# Mutating a minibinder against a glyoxalase-like protein

The target is a glyoxalase-like domain-containing protein from the Terrabacteria group.

Target sequence: MSRPTINFASVTLDCPNQEALADFYTELLGWNKQRFDEEWLAVISPDEHICLLFQETEDYIQPVWPNEKGKQQQMTHLDFASTPNEKEAVKSHALACGATLASVQYSQDYTIFIDPVGHPFCISFFG

Starting binder, the first template: MLELVREYVAQLGLGPILRQLAIRWLLHVAARYGITEDEMREVFRRAREAAARGEYDSRLDAALAKVNELMRRKRASTGMKPSRRRQ

The predicted pose of the binder on its target:
Amino acid sequence: MSRPTINFASVTLDCPNQEALADFYTELLGWNKQRFDEEWLAVISPDEHICLLFQETEDYIQPVWPNEKGKQQQMTHLDFASTPNEKEAVKSHALACGATLASVQYSQDYTIFIDPVGHPFCISFFG
Amino acid sequence: MLELVREYVAQLGLGPILRQLAIRWLLHVAARYGITEDEMREVFRRAREAAARGEYDSRLDAALAKVNELMRRKRASTGMKPSRRRQ
Repeated sequence: MSRPTINFASVTLDCPNQEALADFYTELLGWNKQRFDEEWLAVISPDEHICLLFQETEDYIQPVWPNEKGKQQQMTHLDFASTPNEKEAVKSHALACGATLASVQYSQDYTIFIDPVGHPFCISFFG
Repeated sequence: MLELVREYVAQLGLGPILRQLAIRWLLHVAARYGITEDEMREVFRRAREAAARGEYDSRLDAALAKVNELMRRKRASTGMKPSRRRQ
């Protein structure tokens, strides 16, 4: 019996303002923003392998990372990839788009950023 | 409803991710606003006609415009407001 087919579709990020966060990822990644209606907003890679969705959440509480007891925990973490020779340009670009550097870094081979609404994400430089 | 939506979305020339997202969106909208298969066929027909007349930059844009128009009419008749959560 073969494994049933389940394909990846999308990741949804909670946020206080869909448009603002979608604009951040559109600028960061150079991807295509697609709005369907007042609720459905997507940022889609040009090769259409990855889709980000954005869920506006009433009373949004920004996650705290690294984790702190009693504070909103970050649950899901995005990873992006780049090449070693673009590391400084990528860091400058991410900061210019509105990301900040996480207070904790573990390796020279990837950098941990915080997006404008508190989601941590990594960019790796092994490519 | 699924087959109707899948057949229409196949005509839009979309890549696989955008095609799947469009199908999910249309099914969600149909369920949320009580859009019947007959109403959905009619809005798809109007979207095709608008696209054929060159009223929009793409077939997807025509579909978005006409479906959102139907959604607005349904909201007005029921008092329903946009949800802040997706399914």

Every structure and binding outcome here comes from computation, not from experiment.

## 1. Candidate L21N

Problem: Would L21N be a gain or a loss for predicted binding to the target?

Solution: A loss, so the template stays. In the binder's helix 2, L21 rests against target F36, W40 and L53. Asparagine is polar and probably suits this hydrophobic patch poorly, though the candidate cannot be placed reliably enough to show its contacts.

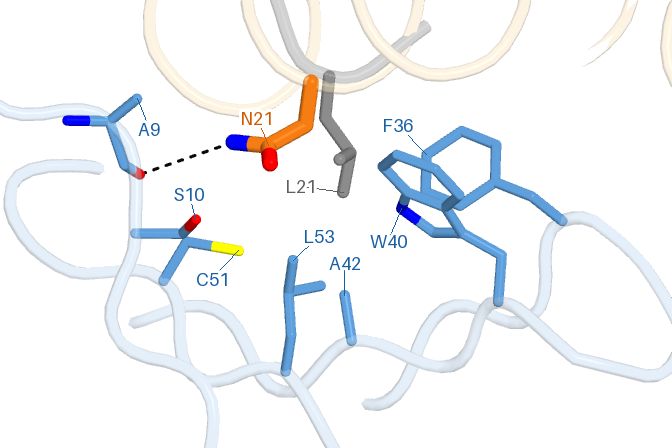
L21N near target F36, W40 and L53, with the old side chain gray, the new one orange and target residues blue. Each close-up shows one of several predicted models, with close polar atoms joined by dashes; a bond that most other predictions lack is treated as absent in the text.

## 2. Candidate G15H, H28Y, R85Q, R86I

Problem: What's the verdict on G15H, H28Y, R85Q and R86I together?

Solution: Unfavourable, with weaker predicted binding. In the template, H28 of helix 2 lies against target W40, loop residue G15 grazes target E48, and the two tail arginines have no lasting partner. The candidate's position on the target is uncertain, and no single mutation can be blamed.

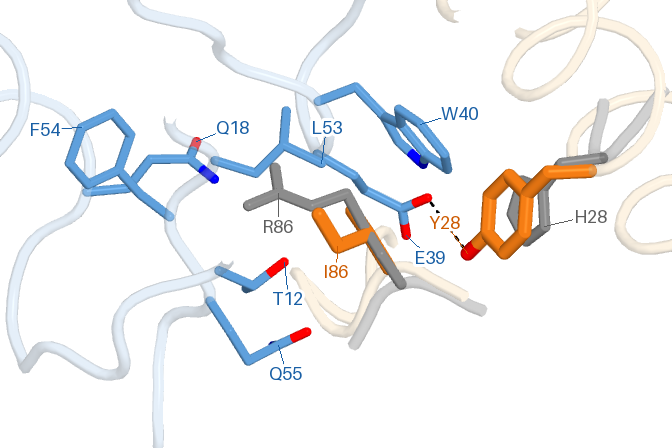
R86I and H28Y, with target E39, W40, L53 and Q55.

## 3. Candidate G15Y, L21W, P82R, R86M

Problem: Describe the change in predicted affinity resulting from G15Y, L21W, P82R and R86M.

Solution: Predicted affinity falls sharply, and no dependable bound arrangement emerges. Tryptophan may be too bulky for the space binder L21 fills beside target F36, W40 and L53. The other mutations replace loop residues with little or no target contact, but they could also contribute.

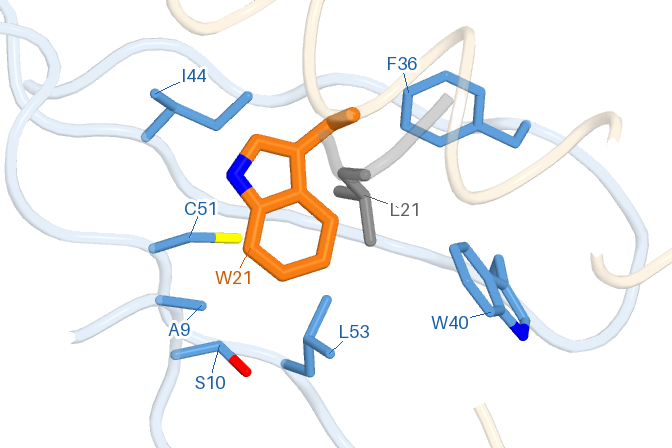
L21W among target F36, W40, I44, C51 and L53.

## 4. Candidate M71R

Problem: After M71R, is the binder predicted to bind the target more or less avidly?

Solution: Apparently neither, so the template keeps methionine. In helix 4, M71 leans on target D37, whereas arginine forms a salt bridge with target E38. Binder Q87 also gains a backbone hydrogen bond to target Q55. The new interactions may simply offset the lost packing.

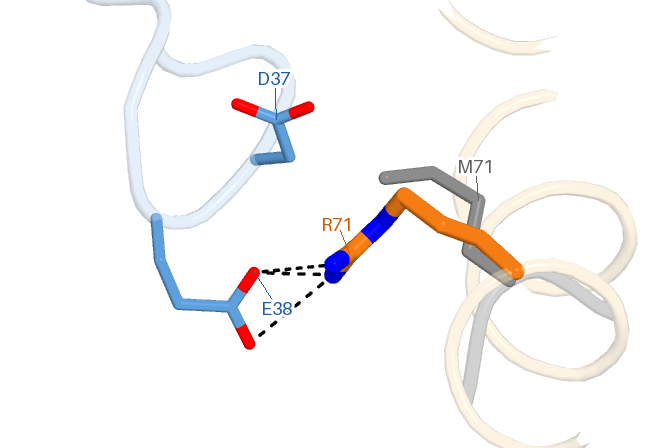
M71R beside target D37 and E38.

## 5. Candidate W25I

Problem: Would W25I be a gain or a loss for binding?

Solution: A large predicted loss. Binder W25, in helix 2, nestles against target F36, D37 and W40 and hydrogen-bonds to D37. The candidate has no trustworthy placement, but isoleucine lacks both the broad ring and its NH donor, which plausibly explains the drop.

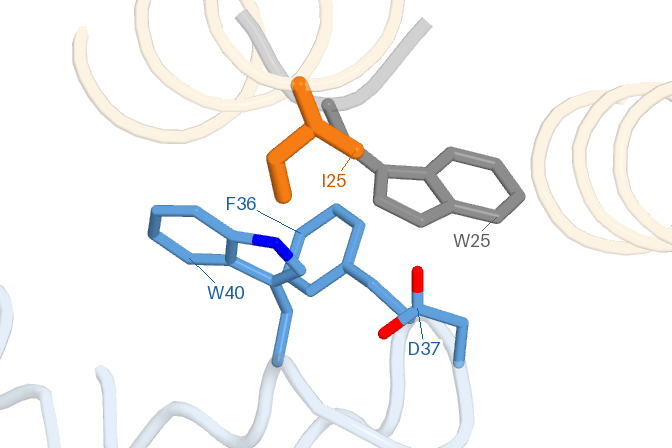
W25I beside target F36, D37 and W40.

## 6. Candidate A22G

Problem: What's the verdict on A22G?

Solution: Neutral. Modelled binding is about unchanged, and alanine stays. Either residue at this helix 2 position only brushes target F36, so the methyl group seems to add little. Binder L18 loses its backbone hydrogen bond to target E48 without evident cost.

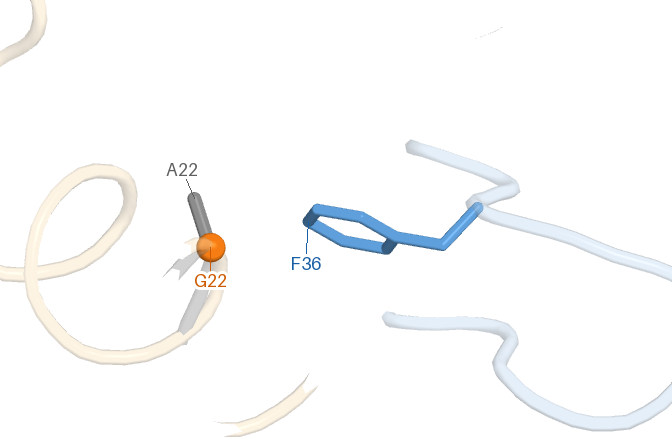
A22G beside target F36.

## 7. Candidate L18R, D61E

Problem: Describe the change in predicted affinity resulting from L18R and D61E.

Solution: Predicted affinity rises, and this candidate becomes the template. Binder L18, early in helix 2, contacts target F36 and I44. Arginine gives up F36 but keeps I44 and the backbone hydrogen bond to target E48. It also packs against and salt-bridges E48, and hydrogen-bonds to target Q34.

In helix 4, the longer E61 just reaches target Q34. Binder P16 now meets target E48, and binder L21 trades target W40 for I44 and C51. The arginine's polar contacts are a possible cause, but the two mutations are not tested separately.

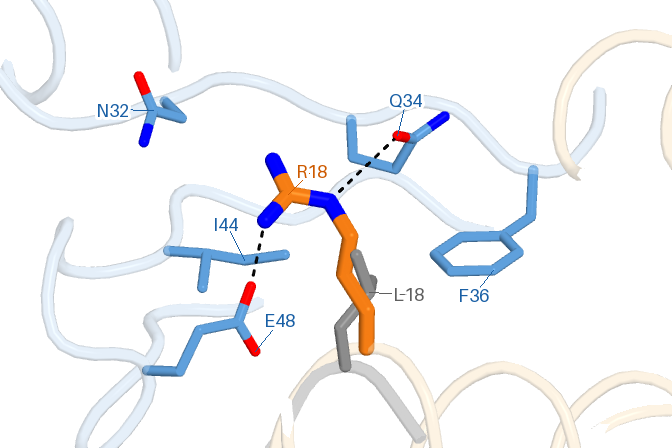
L18R with target Q34, F36, I44 and E48.

## 8. Candidate W25Y, R85F

Problem: After W25Y and R85F, does the binder bind more or less avidly?

Solution: Far less avidly, the prediction suggests. Tyrosine retains tryptophan's packing with target F36, D37 and W40 and its hydrogen bond to D37, and even adds one to the F36 backbone. Binder position 85 moves from target E56 to Q55, and binder R18 stops packing against target E48. These modest shifts do not explain so large a drop.

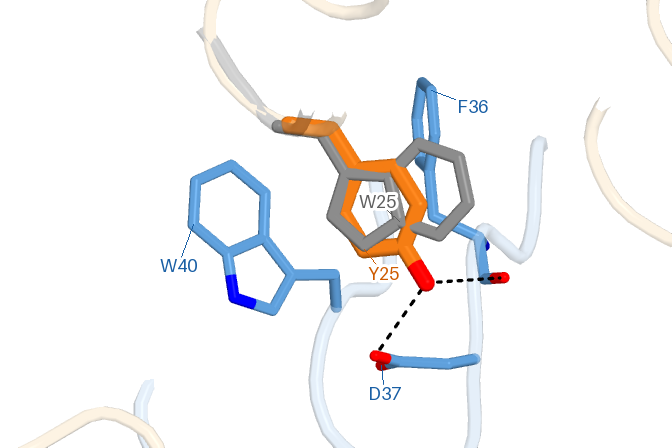
W25Y against target F36, D37 and W40.

## 9. Candidate M71K

Problem: Would M71K be a gain or a loss for binding?

Solution: A predicted gain, and K71 joins the template. Methionine's packing against target D37 gives way to salt bridges with D37 and E38. Positive charge suits this acidic spot, yet arginine, on the earlier template, bridges only to E38 and is neutral in effect. Lysine's advantage may lie in engaging D37 as well.

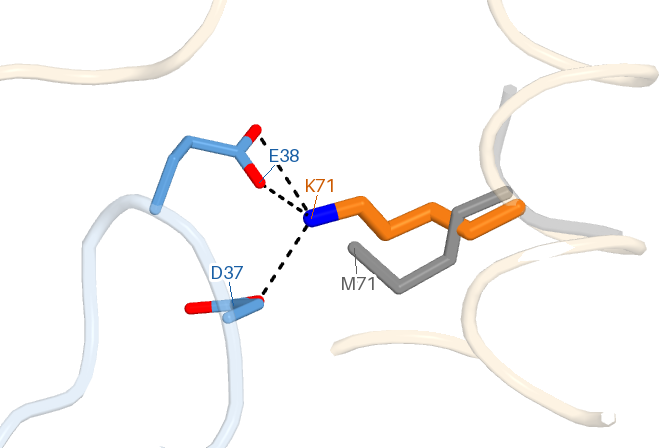
M71K beside target D37 and E38.

## 10. Candidate I17A, A31R, L64I, R84K

Problem: What's the verdict on I17A, A31R, L64I and R84K?

Solution: Favourable: computed binding improves, and all four carry forward. Near the start of helix 2, I17 spreads over target A9, I44 and E48 through C51. Alanine touches only E48, but its main chain hydrogen-bonds to that residue's main chain, so a small side chain may let the backbones pair.

Binder I64 keeps leucine's contact with target F36, R31 has no stable partner, and position 84 switches its backbone hydrogen bond from target Q55 to E39. Binder E61 now hydrogen-bonds to target Q34, while binder L21 returns to target W40 from I44 and C51. The credit belongs to the set.

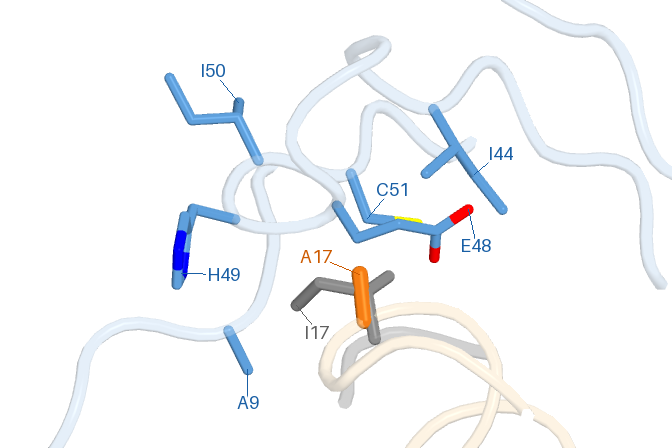
I17A with target A9, I44, E48, H49, I50 and C51.

## 11. Candidate W25L, S83H, R85Y, R86L

Problem: Describe the change in predicted affinity resulting from W25L, S83H, R85Y and R86L.

Solution: Predicted affinity falls steeply. Binder L25 still meets target F36 and W40 but loses D37 entirely. In the tail, H83 lacks serine's side-chain hydrogen bond to target E39, Y85 remains peripheral, and L86 exchanges target W40 and Q55 for L53. Hydrogen bonds from binder R18 to target E48 and binder E61 to target Q34 also go. Given candidate 5, losing tryptophan is a likely contributor.

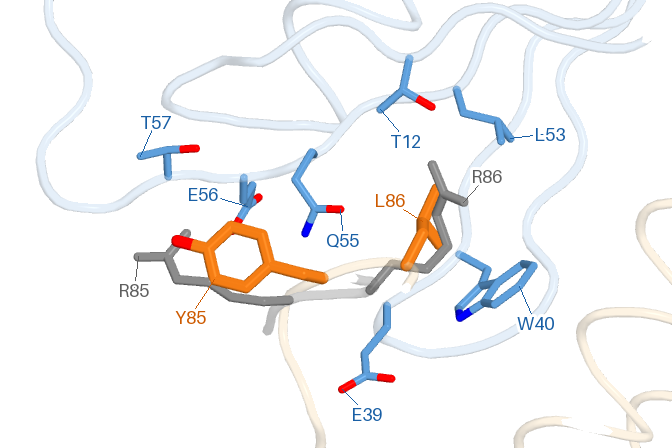
R85Y and R86L, with target E39, W40, L53 and Q55.

## 12. Candidate L21F, A22S, R24D, I64V

Problem: After L21F, A22S, R24D and I64V, does the binder bind more or less avidly?

Solution: Less avidly, as modelled, even though binder F21 extends its packing to target A42 and C51. Binder S22 and V64 still touch target F36. Binder D24 stays against target W40 but loses arginine's hydrogen bond to target S10, and binder R18 loses its backbone bond to target E48. Crowding at position 21 or added negative charge near an acidic surface could be responsible.

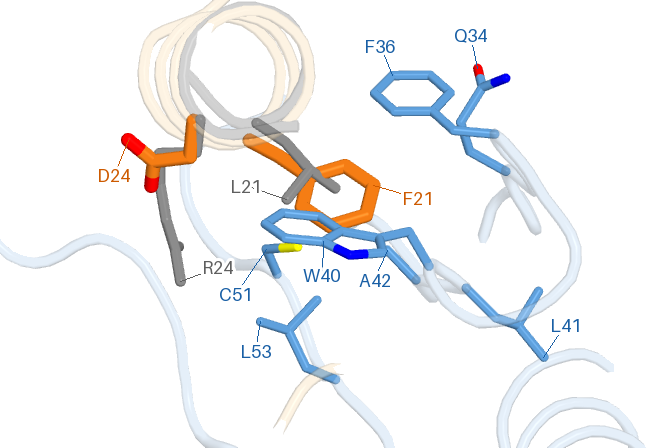
L21F and R24D, with target F36, W40, A42, C51 and L53.

## 13. Candidate A22F, W25I, R32H, E61N

Problem: Would A22F, W25I, R32H and E61N together be a gain or a loss?

Solution: A loss in expected binding. Binder F22 keeps contact with target F36, and I25 reaches target F36 and W40 but no longer D37. Binder N61 forfeits the hydrogen bond to target Q34, H32 loses a faint contact with target E39, and binder residues 17 and 18 loosen their hold on target E48. The missing hydrogen bonds may matter, though none is isolated.

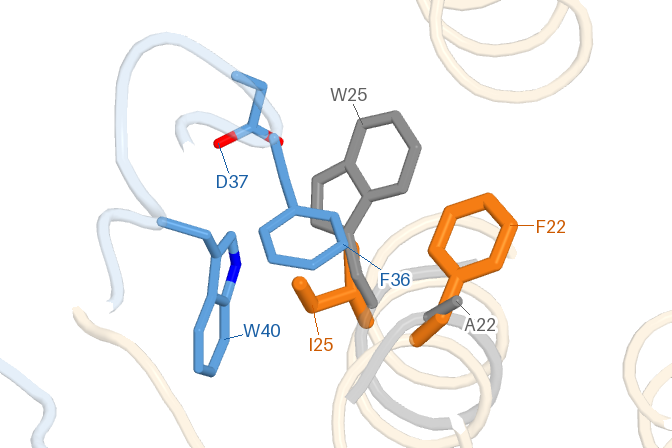
W25I and A22F, with target F36, D37 and W40.

## 14. Candidate R75M, S83D

Problem: What's the verdict on R75M and S83D?

Solution: Neutral. Predicted binding hardly moves, and the template stands. In helix 4, methionine drops arginine's salt bridge with target E38. Binder D83 keeps only the backbone hydrogen bond to target E39, which binder P82 now touches, and binder R86 loses its bond to target Q55. The lost interactions seem dispensable, unless the changes compensate for each other.

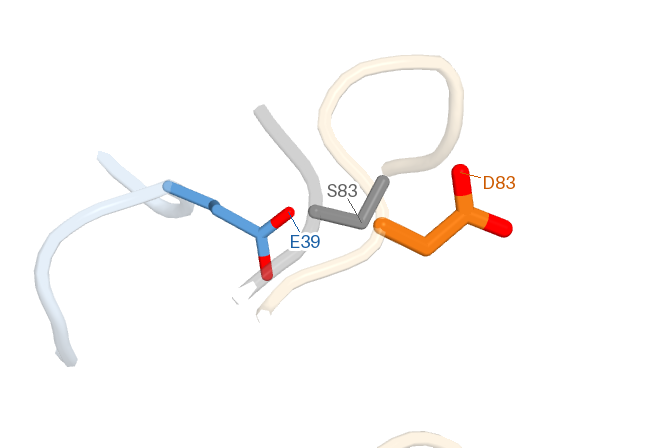
S83D beside target E39.

## 15. Candidate R18L, L26M, V43A, R59P

Problem: Describe the change in predicted affinity resulting from R18L, L26M, V43A and R59P.

Solution: Predicted affinity rises, making this the template. The restored L18 surrenders the hydrogen bond to target Q34 and the salt bridge with E48, but still lies against I44 and E48, and now pairs with E48 backbone to backbone. Binder G15 gains a backbone bond to that same residue, while binder P16 and A17 shift their packing from it to target H49 and A9. Binder R86 loses its bond to target Q55.

Binder positions 26, 43 and 59, in helices 2, 3 and 4, make no persistent target contact, so any effect is presumably indirect. The cause is not isolated, but the R18 salt bridge is evidently not essential.

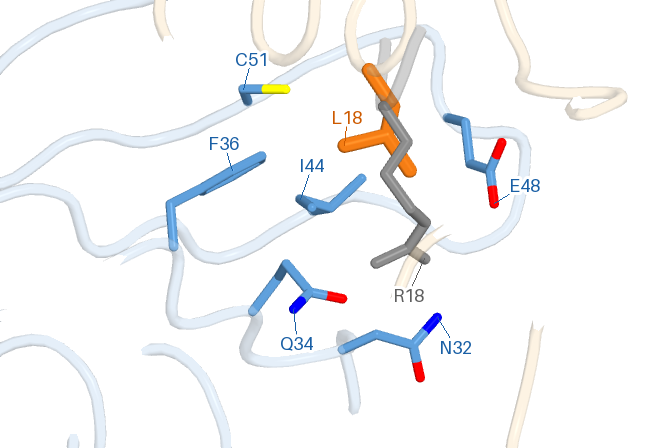
R18L with target Q34, F36, I44 and E48.

## 16. Candidate A17M, W25Q, N68V, K84V

Problem: After A17M, W25Q, N68V and K84V, does the binder bind more or less avidly?

Solution: Much less avidly, by prediction. Binder M17 touches target E48, H49 and C51 but loses the backbone pairing with E48. Binder Q25 keeps tryptophan's neighbours without the hydrogen bond to target D37. Binder V68 and V84 lose hydrogen bonds to target F36 and E39, respectively. Binder K71 gains a salt bridge with target E39, but the widespread loss of hydrogen bonding probably outweighs it.

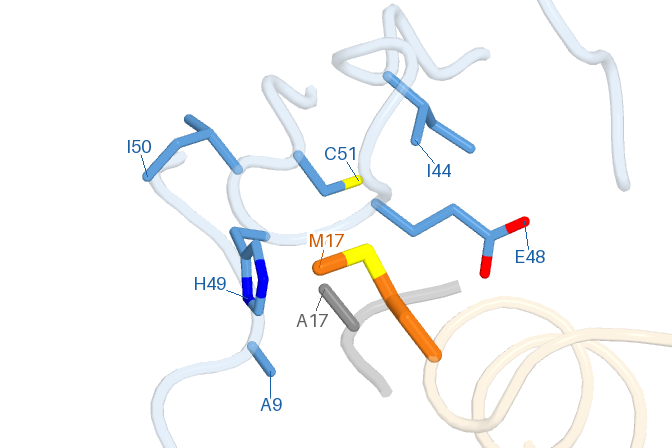
A17M with target A9, E48, H49, I50 and C51.

## 17. Candidate G15Y, H28R

Problem: Would G15Y with H28R be a gain or a loss for binding?

Solution: A large computed loss. Binder Y15 keeps the backbone hydrogen bond to target E48 and adds packing with E48 and H49, while binder P16 leaves H49. Binder R28 still lies against target W40, and R32 gains a salt bridge with target E39. The contacts offer no clear explanation. Glycine may permit a turn into helix 2 that larger residues strain, or histidine may fit W40 better.

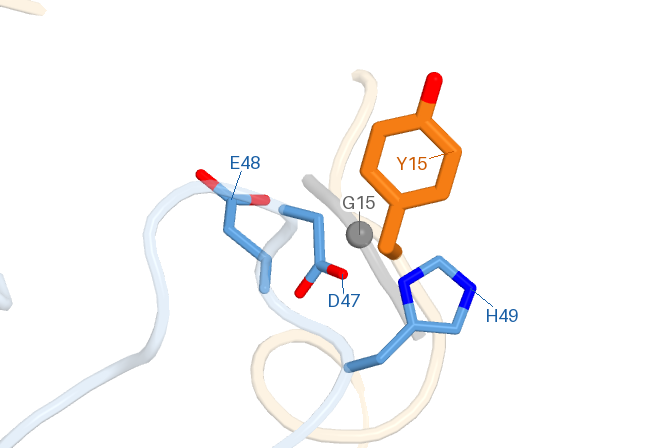
G15Y beside target D47, E48 and H49.

## The final design

Candidate 15 is the best overall, with far better predicted binding than the start. It carries I17A, L26M, A31R, V43A, R59P, D61E, L64I, M71K and R84K, with position 18 back at leucine, and its interface is modelled with confidence.

Final sequence: MLELVREYVAQLGLGPALRQLAIRWMLHVARRYGITEDEMREAFRRAREAAARGEYDSPLEAAIAKVNELKRRKRASTGMKPSKRRQ

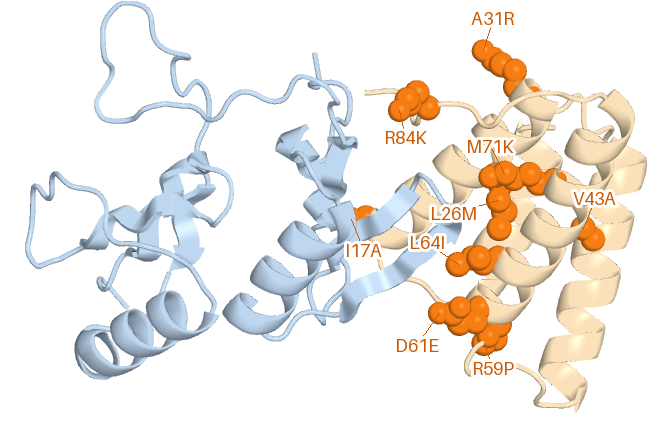
The final complex, with the target pale blue, the binder pale orange and side chains that differ from the start as orange spheres.

## What this target wants from a binder

The predictions favour a helix covering target F36 and W40, with tryptophan at binder position 25 to supply a broad ring and a hydrogen bond to target D37. Around it, they favour medium-sized hydrophobic residues at binder positions 21 and 64, with H28 retained against target W40.

At the target's E48–I50 loop, the favoured binder segment is G15, P16, A17 and L18, whose mostly small side chains appear to allow backbone hydrogen bonding. On helix 4, lysine at 71 is favoured for target D37 and E38, the only improvement traced to a single mutation. Binder E61 and N68 add hydrogen bonds to target Q34 and the F36 backbone.

The predictions argue against replacing binder W25 or making position 21 polar. Aromatics at 21 and replacements of G15 or H28 also fare poorly, though only tested alongside other mutations. Extra contacts or salt bridges alone do not ensure better predicted binding.